The binder covered a surface of a bacterial cytoplasmic protein formed by an exposed strand, its neighboring strands, one face of a helix and a nearby loop. The binder was an antibody Fv, with residues numbered sequentially along each chain.

Target sequence: MIVGVARAELSLPGARGLKDKRRLVKSLVERAQHRFRVSAAEIDHHDTWRRAAVGFACVSTSTRHAHEILSEIAGFVERQDEIVLMDFQVEIR

Starting antibody: VH: EVQLQQSGPELVKPGASVKISCKTSGYNITHYFMYWVKQSLGKSLEWIGGNSALTGFTTYKQFFKGKATLTVDKSSSTAYMELRSLTSEDSAVYYCARTDFGTGGTFAFWGQGTSVTVSS VL: DIVMTQSQKFMSTSVGDRVSVTCKSSQNINNYLAWYQQKPGQSPKALIYSASNRFSGVPDHFTGSGSGTDFTLTISNVQSADLAEYFCQQSFDDVSTFGGGTKLEIK

Folding the sequences together gives this model.
């Protein structure tokens, strides 16, 4: 059993408050879960409205497949309009 | 163990270009962004920018746009920074650096540094 | 850009002393603050992330504290090996910035 994990560090320069940030992050998380069939959640920066961290996890039988899923997620996050990807970190377990 | 091995010292003339390499080992270069930092005499550390080997995403501090170009060769696990139109103000030690998982934007791993000296 | 200020450029101390290196940011950066040690002729070495968390292998006589705009690196029971320059770094913004450094000299 292979577990792929990723951490996306995000800036939200267009967010106008904590409520607005939560809406943007929730939308991102839900769309990622639906599109990639992965576990995803906001995992840090909960009280900072210009920042978010989102975690992703997938289960696979191959390291290559897990890496491919996380790579597609990175591209998806990078293309979001109101969110700036600051850093993206991957570990395969 | 994670290692970042940089290319050797450069002595160059004004107006020339230099390309610094940062060869990675001990991890998959696509798993983390590579960042670059400048340290010149009389100045602190300056963040230059970062580059994703995974997506090709590149970001620069505004001052370094047009001065620095960040690239990655995934097949050789090597990141590069090219500095162009060199002046004496570009004389510095340049580092490649990487964050670690879950430690924020802190650079846990550093190359040994590449000294660039621009003189006539 | 967020300006990081280390008001003391030089500090002189003796082995066994307690010393505090300060860092102030030009705006609230919550706890997105790191501390680095740089010995002569070496690359920086990360000591502290998120204002107060030590990296693995960092001696426990290094303690990070503070949040918001005022941050402190405390070195208790200073050793001769602590002769170095110390830098703070903010990672709150997508463009990171560093303090000017504080050189610790051992008498």
């Amino acid at each position: 059993m292979i577990v792929g994990v990723a951490r996306a560090e995000l800036s939200l320069p267009g967010a106008r408050g904590l409520k607005d940030k939560r809406r943007l992050v929730k939308s991102l998380v839900e769309r990622a879960q639906h599109r990639f069939r992965v576990s995803a959640a906001e995992i840090d920066h909960h009280d900072t409205w210009r920042r978010a961290a989102v975690g992703f996890a997938c289960v696979s039988t191959s390291t290559r497949h897990a890496h491919e899923i996380l790579s597609e997620i990175a591209g998806f996050v990078e293309r979001q309009d109101e969110i700036v990807l600051m850093d993206f970190q991957v570990e395969i377990r | 163990e994670v290692q970042l091995q940089q290319s050797g010292p450069e002595l160059v003339k004004p107006g020339a270009s230099v390309k610094i390499s940062c060869k990675t080992s001990g991890y998959n270069i696509t798993h983390y962004f590579m960042y670059w930092v400048k340290q010149s005499l009389g100045k602190s550390l300056e963040w230059i920018g970062g580059n994703s080997a995974l997506t090709g995403f590149t970001t620069y501090k505004q001052f370094f746009k047009g001065k620095a170009t960040l690239t990655v060769d995934k097949s050789s696990s090597t990141a590069y920074m090219e500095l162009r139109s060199l002046t004496s103000e570009d004389s510095a030690v340049y580092y490649c650096a990487r964050t670690d998982f879950g430690t924020g934007g802190t650079f846990a791993f550093w190359g040994q540094g590449t000294s660039v000296t621009v003189s006539s | 850009d967020i300006v990081m200020t280390q008001s003391q450029k030089f500090m002189s101390t003796s082995v066994g002393d307690r010393v505090s290196v300060t860092c102030k940011s030009s705006q609230n950066i919550n706890n997105y603050l790191a501390w680095y040690q740089q010995k002569p002729g070496q690359s920086p070495k990360a000591l502290i992330y998120s204002a107060s968390n030590r990296f693995s292998g960092v001696p426990d006589h290094f303690t990070g504290s503070g949040s918001g705009t005022d941050f402190t690196l405390t070195i208790s029971n200073v050793q001769s090996a602590d002769l170095a320059e110390y830098f703070c770094q903010q990672s709150f913004d997508d463009v990171s910035t560093f303090g000017g450094g504080t050189k610790l000299e051992i008498k």

All structures and binding outcomes were computed, and none was measured. Each mutant was compared with the parent sequence, the best design up to that point. Residues given without a chain belong to the target.

## Mutant 1

Heavy-chain Leu54 to Phe was combined with heavy-chain Gly102 to Glu. The leucine had packed against target Ser71 and Phe88, and the glycine backbone had hydrogen-bonded to Gln89. The mutant ranked worse. The ring reached further along the helix and the backbone bond survived, so the contacts left the loss unexplained.

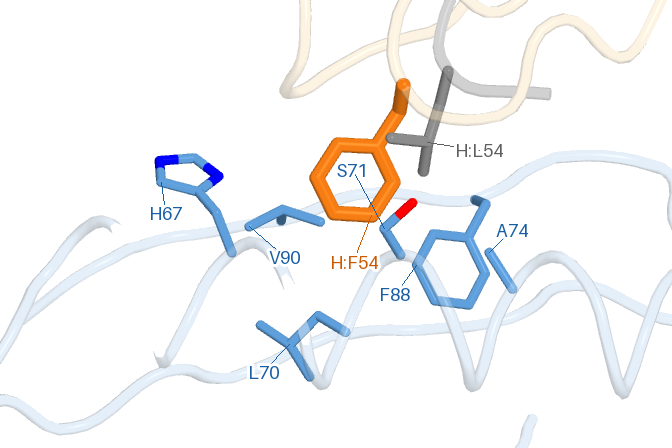
Heavy-chain Leu54 to Phe near Ser71 and Phe88, with the old side chain gray, the new one orange and target residues blue. These views use one predicted model apiece and draw its polar contacts as dashes; the text goes by what most predictions agree on, which may be fewer bonds.

## Mutant 2

Heavy-chain Thr55, which touched Ala74 and hydrogen-bonded to Glu78, became Gly, while light-chain Phe92, which rested on Thr48, became Pro. The pair was computed to be unfavorable. Both side-chain contacts vanished, as did the backbone bond from light-chain Ser91 to Arg51. Either mutation could have been responsible.

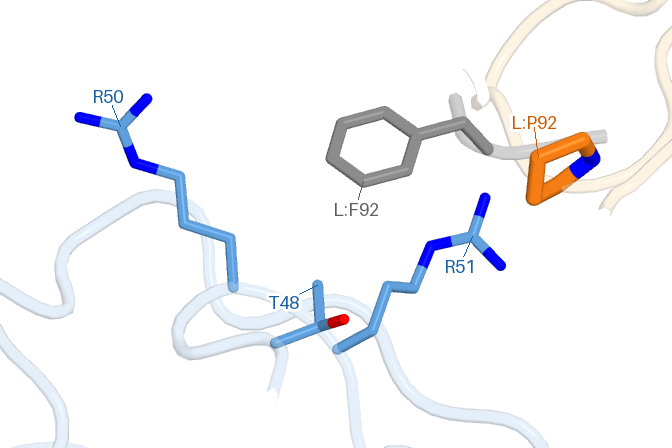
Light-chain Phe92 to Pro, with target Thr48, Arg50 and Arg51.

## Mutant 3

Heavy-chain Tyr32 to Lys accompanied heavy-chain Asp100 to Pro. The tyrosine had lain against Gln89 and bonded to Glu91; the aspartate backbone had bonded to Gln89. A large loss was predicted, with no reliable binding geometry. Removing the ring or constraining the loop with proline may have disrupted recognition of the strand.

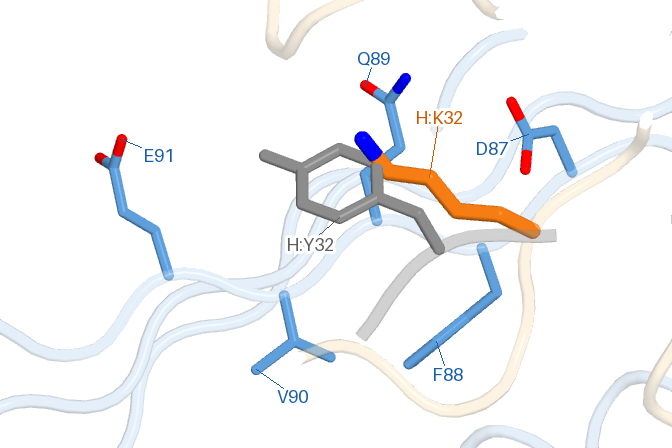
Heavy-chain Tyr32 to Lys beside target Asp87 through Glu91.

## Mutant 4

Heavy-chain Leu54 to Ile altered the contact with Ser71 and Phe88. This was predicted to stabilize the complex, and the mutant became the parent sequence. Isoleucine packed on Ser71 and Ala74, suggesting that branching nearer the backbone suited the small side chains of this helix face.

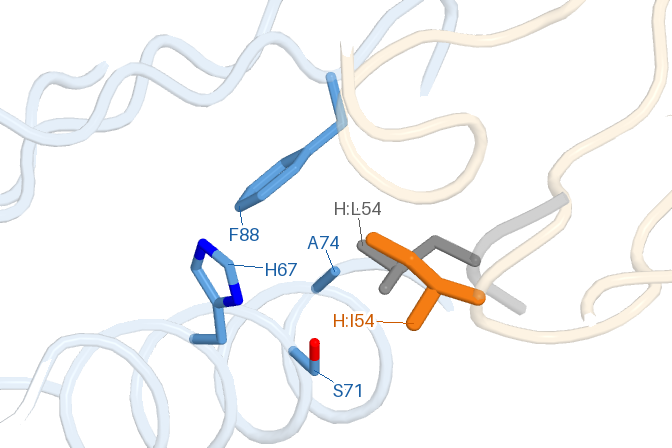
Heavy-chain Leu54 to Ile, with target His67, Ser71, Ala74 and Phe88.

## Mutant 5

Heavy-chain Phe101, spread across Val5, Ala6, Arg7, Gln89 and Glu91, became Lys. Light-chain Gln27, which grazed Arg50, became Tyr. A much weaker binder was expected. Lysine formed a salt bridge with Glu91 and tyrosine bonded to Arg50, but these probably could not replace the broad aromatic packing and several neighboring hydrogen bonds that were lost.

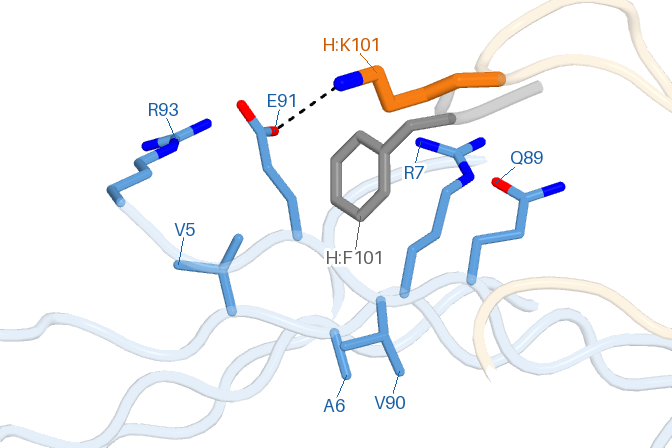
Heavy-chain Phe101 to Lys, with target Val5, Arg7, Gln89 and Glu91.

## Mutant 6

Heavy-chain Gly102 to Asn was paired with light-chain Tyr32 to Asn. The glycine had bonded to Gln89, and the tyrosine had bonded to His45 and packed on His45 and Arg51. Predicted binding was essentially unchanged, and the parent sequence stayed. A new bond from heavy-chain Asn102 to Arg7 may have offset the faded light-chain contacts.

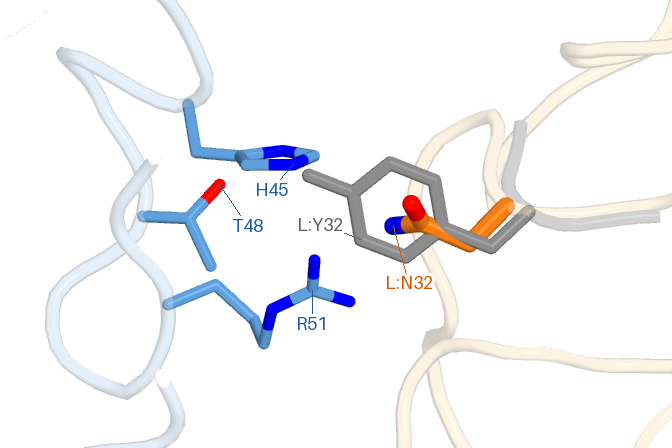
Light-chain Tyr32 to Asn, with target His45, Thr48 and Arg51.

## Mutant 7

Light-chain Tyr32 to Asp, on its own, replaced the ring lying on His45 and Arg51. It ranked worse. Aspartate made a salt bridge with Arg51, which in this background apparently did not repay the lost contact with His45.

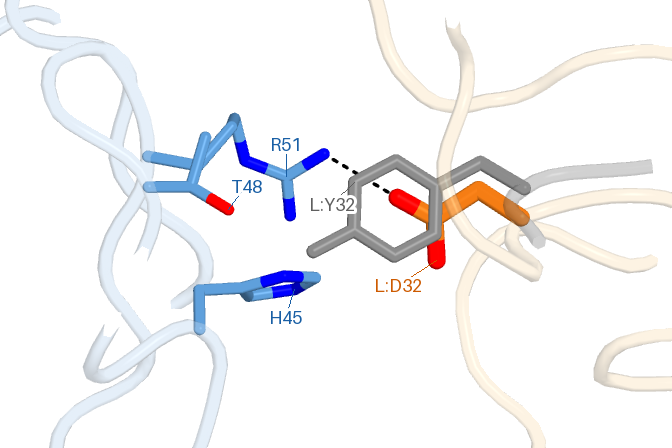
Light-chain Tyr32 to Asp, with target His45, Thr48 and Arg51.

## Mutant 8

Light-chain Tyr32 to Trp put a larger ring at the same His45 and Arg51 site. It was predicted to destabilize the complex severely. Tryptophan touched Glu9 and His45 but lost the hydrogen bond and the Arg51 contact, and heavy-chain Ile54 left Ala74. Its bulk may have shifted the whole antibody.

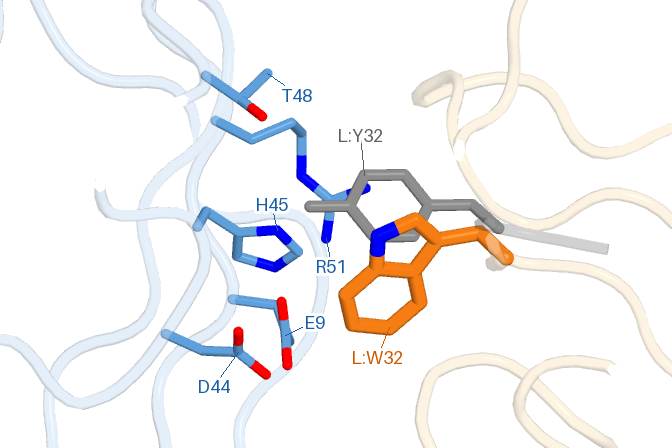
Light-chain Tyr32 to Trp, with target Glu9, His45 and Arg51.

## Mutant 9

Heavy-chain Gly102, bonded to Gln89, became Arg, and light-chain Asp93, at the fringe of Met86, became Asn. The result was a predicted loss. The arginine gave up the backbone bond and approached target Arg93, where repulsion was plausible. Light-chain contacts with Thr48 and Arg51 also diminished.

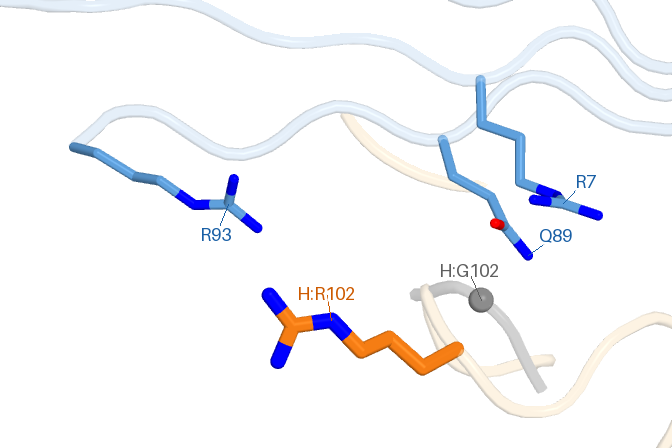
Heavy-chain Gly102 to Arg, with target Arg7, Gln89 and Arg93.

## Mutant 10

Heavy-chain Tyr32 to Ser and heavy-chain Gly102 to Leu changed two partners of Gln89, the first also bonded to Glu91. The mutant ranked far worse and could not be placed with confidence. Losing the ring or crowding the loop could each have contributed.

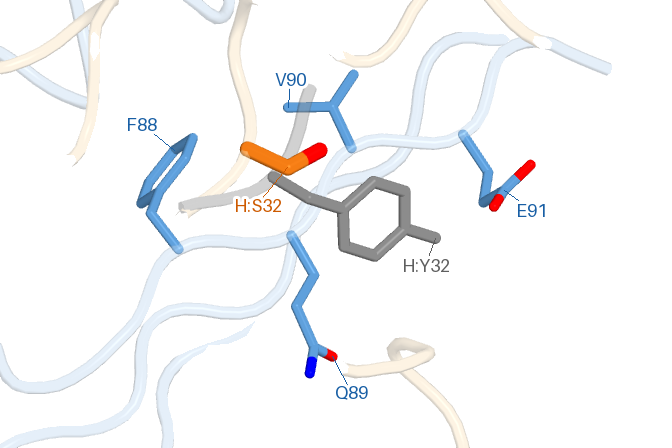
Heavy-chain Tyr32 to Ser, laid onto the parent sequence's pose beside target Phe88 through Glu91.

## Mutant 11

Heavy-chain Ile54, on Ser71 and Ala74, reverted to Leu. Heavy-chain Asp100, bonded to Gln89 but close to the similarly charged Glu91, became Gly. The combination was computed to be unfavorable. Leucine traded Ala74 for Phe88, while glycine kept the backbone bond. Removing the charge evidently did not compensate for undoing the earlier gain.

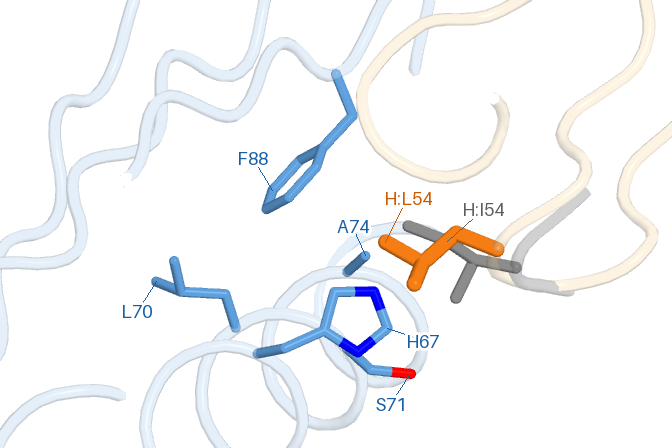
Heavy-chain Ile54 to Leu, with target Ser71, Ala74 and Phe88.

## Mutant 12

Heavy-chain Phe57 to Ser and light-chain Asp94 to Glu changed residues resting on Glu78 and Met86, respectively. The mutant was expected to be a stronger binder, and both mutations were carried forward. Serine hydrogen-bonded to Glu78, plausibly a better partner for a carboxylate than a phenyl ring. The glutamate only brushed Val84 and Met86, though its contribution could not be separated.

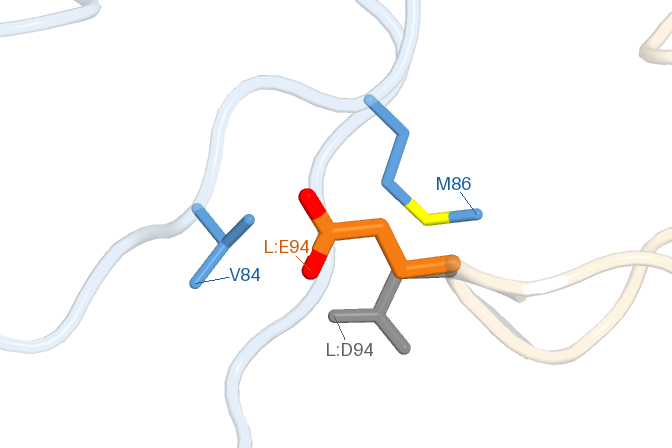
Light-chain Asp94 to Glu, with target Val84 and Met86.

## Mutant 13

Heavy-chain Tyr32, the partner of Gln89 and Glu91, became Asn. Heavy-chain Phe33, covering Leu85 through Phe88, became Asp. Predicted binding fell sharply. Asparagine scarcely reached the strand and aspartate sat near target Asp87, so repulsion probably compounded the loss of both rings.

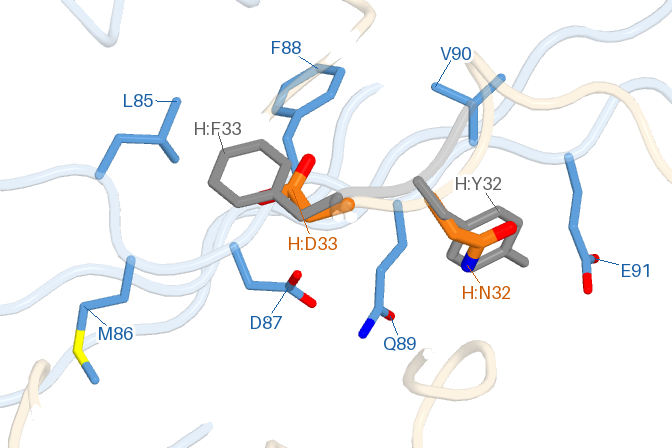
Heavy-chain Phe33 to Asp and Tyr32 to Asn along target Leu85 through Glu91.

## Mutant 14

Heavy-chain Thr30 to Ser trimmed a residue hydrogen-bonded to His67. The mutant ranked about level, and threonine was retained. Serine nearly lost contact, but heavy-chain His31 took up a bond to His67, perhaps compensating.

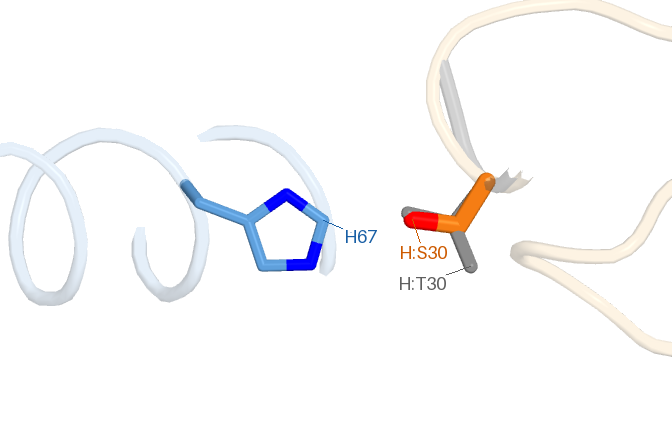
Heavy-chain Thr30 to Ser beside target His67.

## Mutant 15

Heavy-chain His31 to Phe was joined by light-chain Tyr32 to Asp. The histidine had packed on His67, Val90 and Ile92, and the tyrosine on His45 and Arg51. The pair gave a predicted gain and entered the parent sequence.

Phenylalanine kept the same partners and the backbone bond to Val90, while aspartate again paired with Arg51. Heavy-chain Gly104 gained a bond to Gln89, and light-chain Glu94 reached Ser11. Since the aspartate alone had ranked worse, a nonpolar ring on a largely nonpolar patch was the likelier benefit, although it was never tested separately.

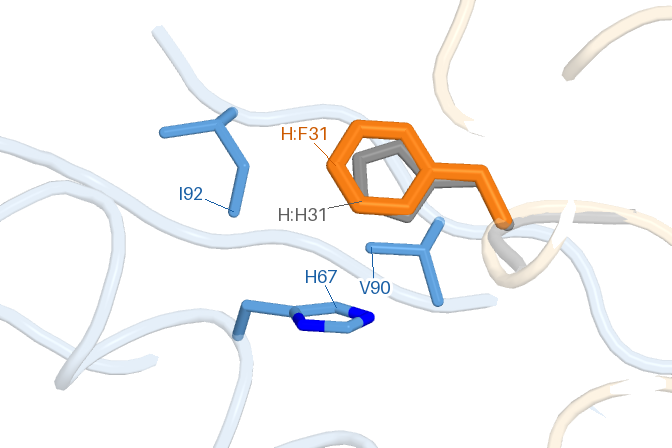
Heavy-chain His31 to Phe, with target His67, Val90 and Ile92.

## Mutant 16

Heavy-chain Phe31 to Leu and heavy-chain Phe33 to Gly removed the rings covering His67, Val90 and Ile92 and the stretch from Leu85 to Phe88. The mutant was expected to bind more weakly. Leucine held only Val90 and glycine made little contact, suggesting too little nonpolar surface remained covered.

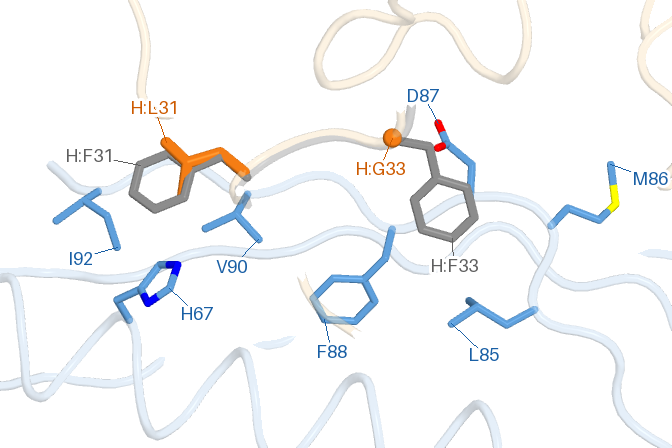
Heavy-chain Phe31 to Leu and Phe33 to Gly, with target His67, Leu85 through Phe88, Val90 and Ile92.

## Mutant 17

Heavy-chain Phe33, on Leu85 through Phe88, became Ile, and heavy-chain Asp100, bonded to Gln89 and near Glu91, became Ala. The computed effect was neutral, leaving the parent sequence in place. Isoleucine packed only on Asp87, while alanine kept the backbone bond. Relief of charge repulsion may have balanced the reduced packing.

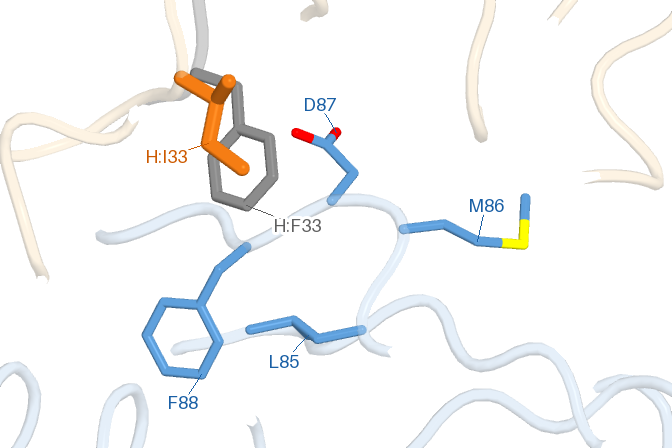
Heavy-chain Phe33 to Ile, with target Leu85 through Phe88.

## What the predictions favored

Mutant 15 was the best design, ranking far better than the start with a confidently modelled interface. It carried heavy-chain Phe31, Ile54 and Ser57 and light-chain Asp32 and Glu94.

Final antibody: VH: EVQLQQSGPELVKPGASVKISCKTSGYNITFYFMYWVKQSLGKSLEWIGGNSAITGSTTYKQFFKGKATLTVDKSSSTAYMELRSLTSEDSAVYYCARTDFGTGGTFAFWGQGTSVTVSS VL: DIVMTQSQKFMSTSVGDRVSVTCKSSQNINNDLAWYQQKPGQSPKALIYSASNRFSGVPDHFTGSGSGTDFTLTISNVQSADLAEYFCQQSFDEVSTFGGGTKLEIK

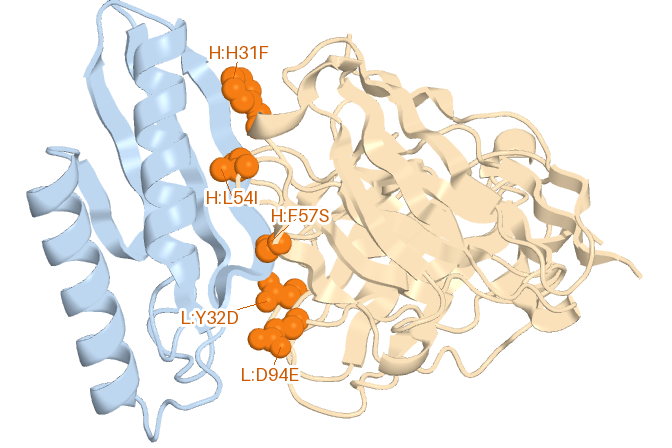
The final complex, with the target pale blue, the binder pale orange and side chains that differ from the start as orange spheres.

The target strand from Leu85 to Ile92 carried the interface. The predictions favored aromatic residues over it at heavy-chain 31, 32 and 101, and a sizeable nonpolar residue at heavy-chain 33, though these preferences came from paired mutations. Hydrogen bonds to Asp87, Gln89 and the Val90 backbone accompanied that packing. On the helix, they favored isoleucine at heavy-chain 54 against Ser71 and Ala74, and small hydroxyl residues at heavy-chain 55 and 57 facing Glu78. Near Arg51, light-chain 32 accommodated tyrosine or, depending on its background, aspartate.

The changes to avoid were tryptophan at light-chain 32 and, less certainly, like charges beside target Asp87 or Arg93 and the exchange of broad aromatic packing for a single salt bridge.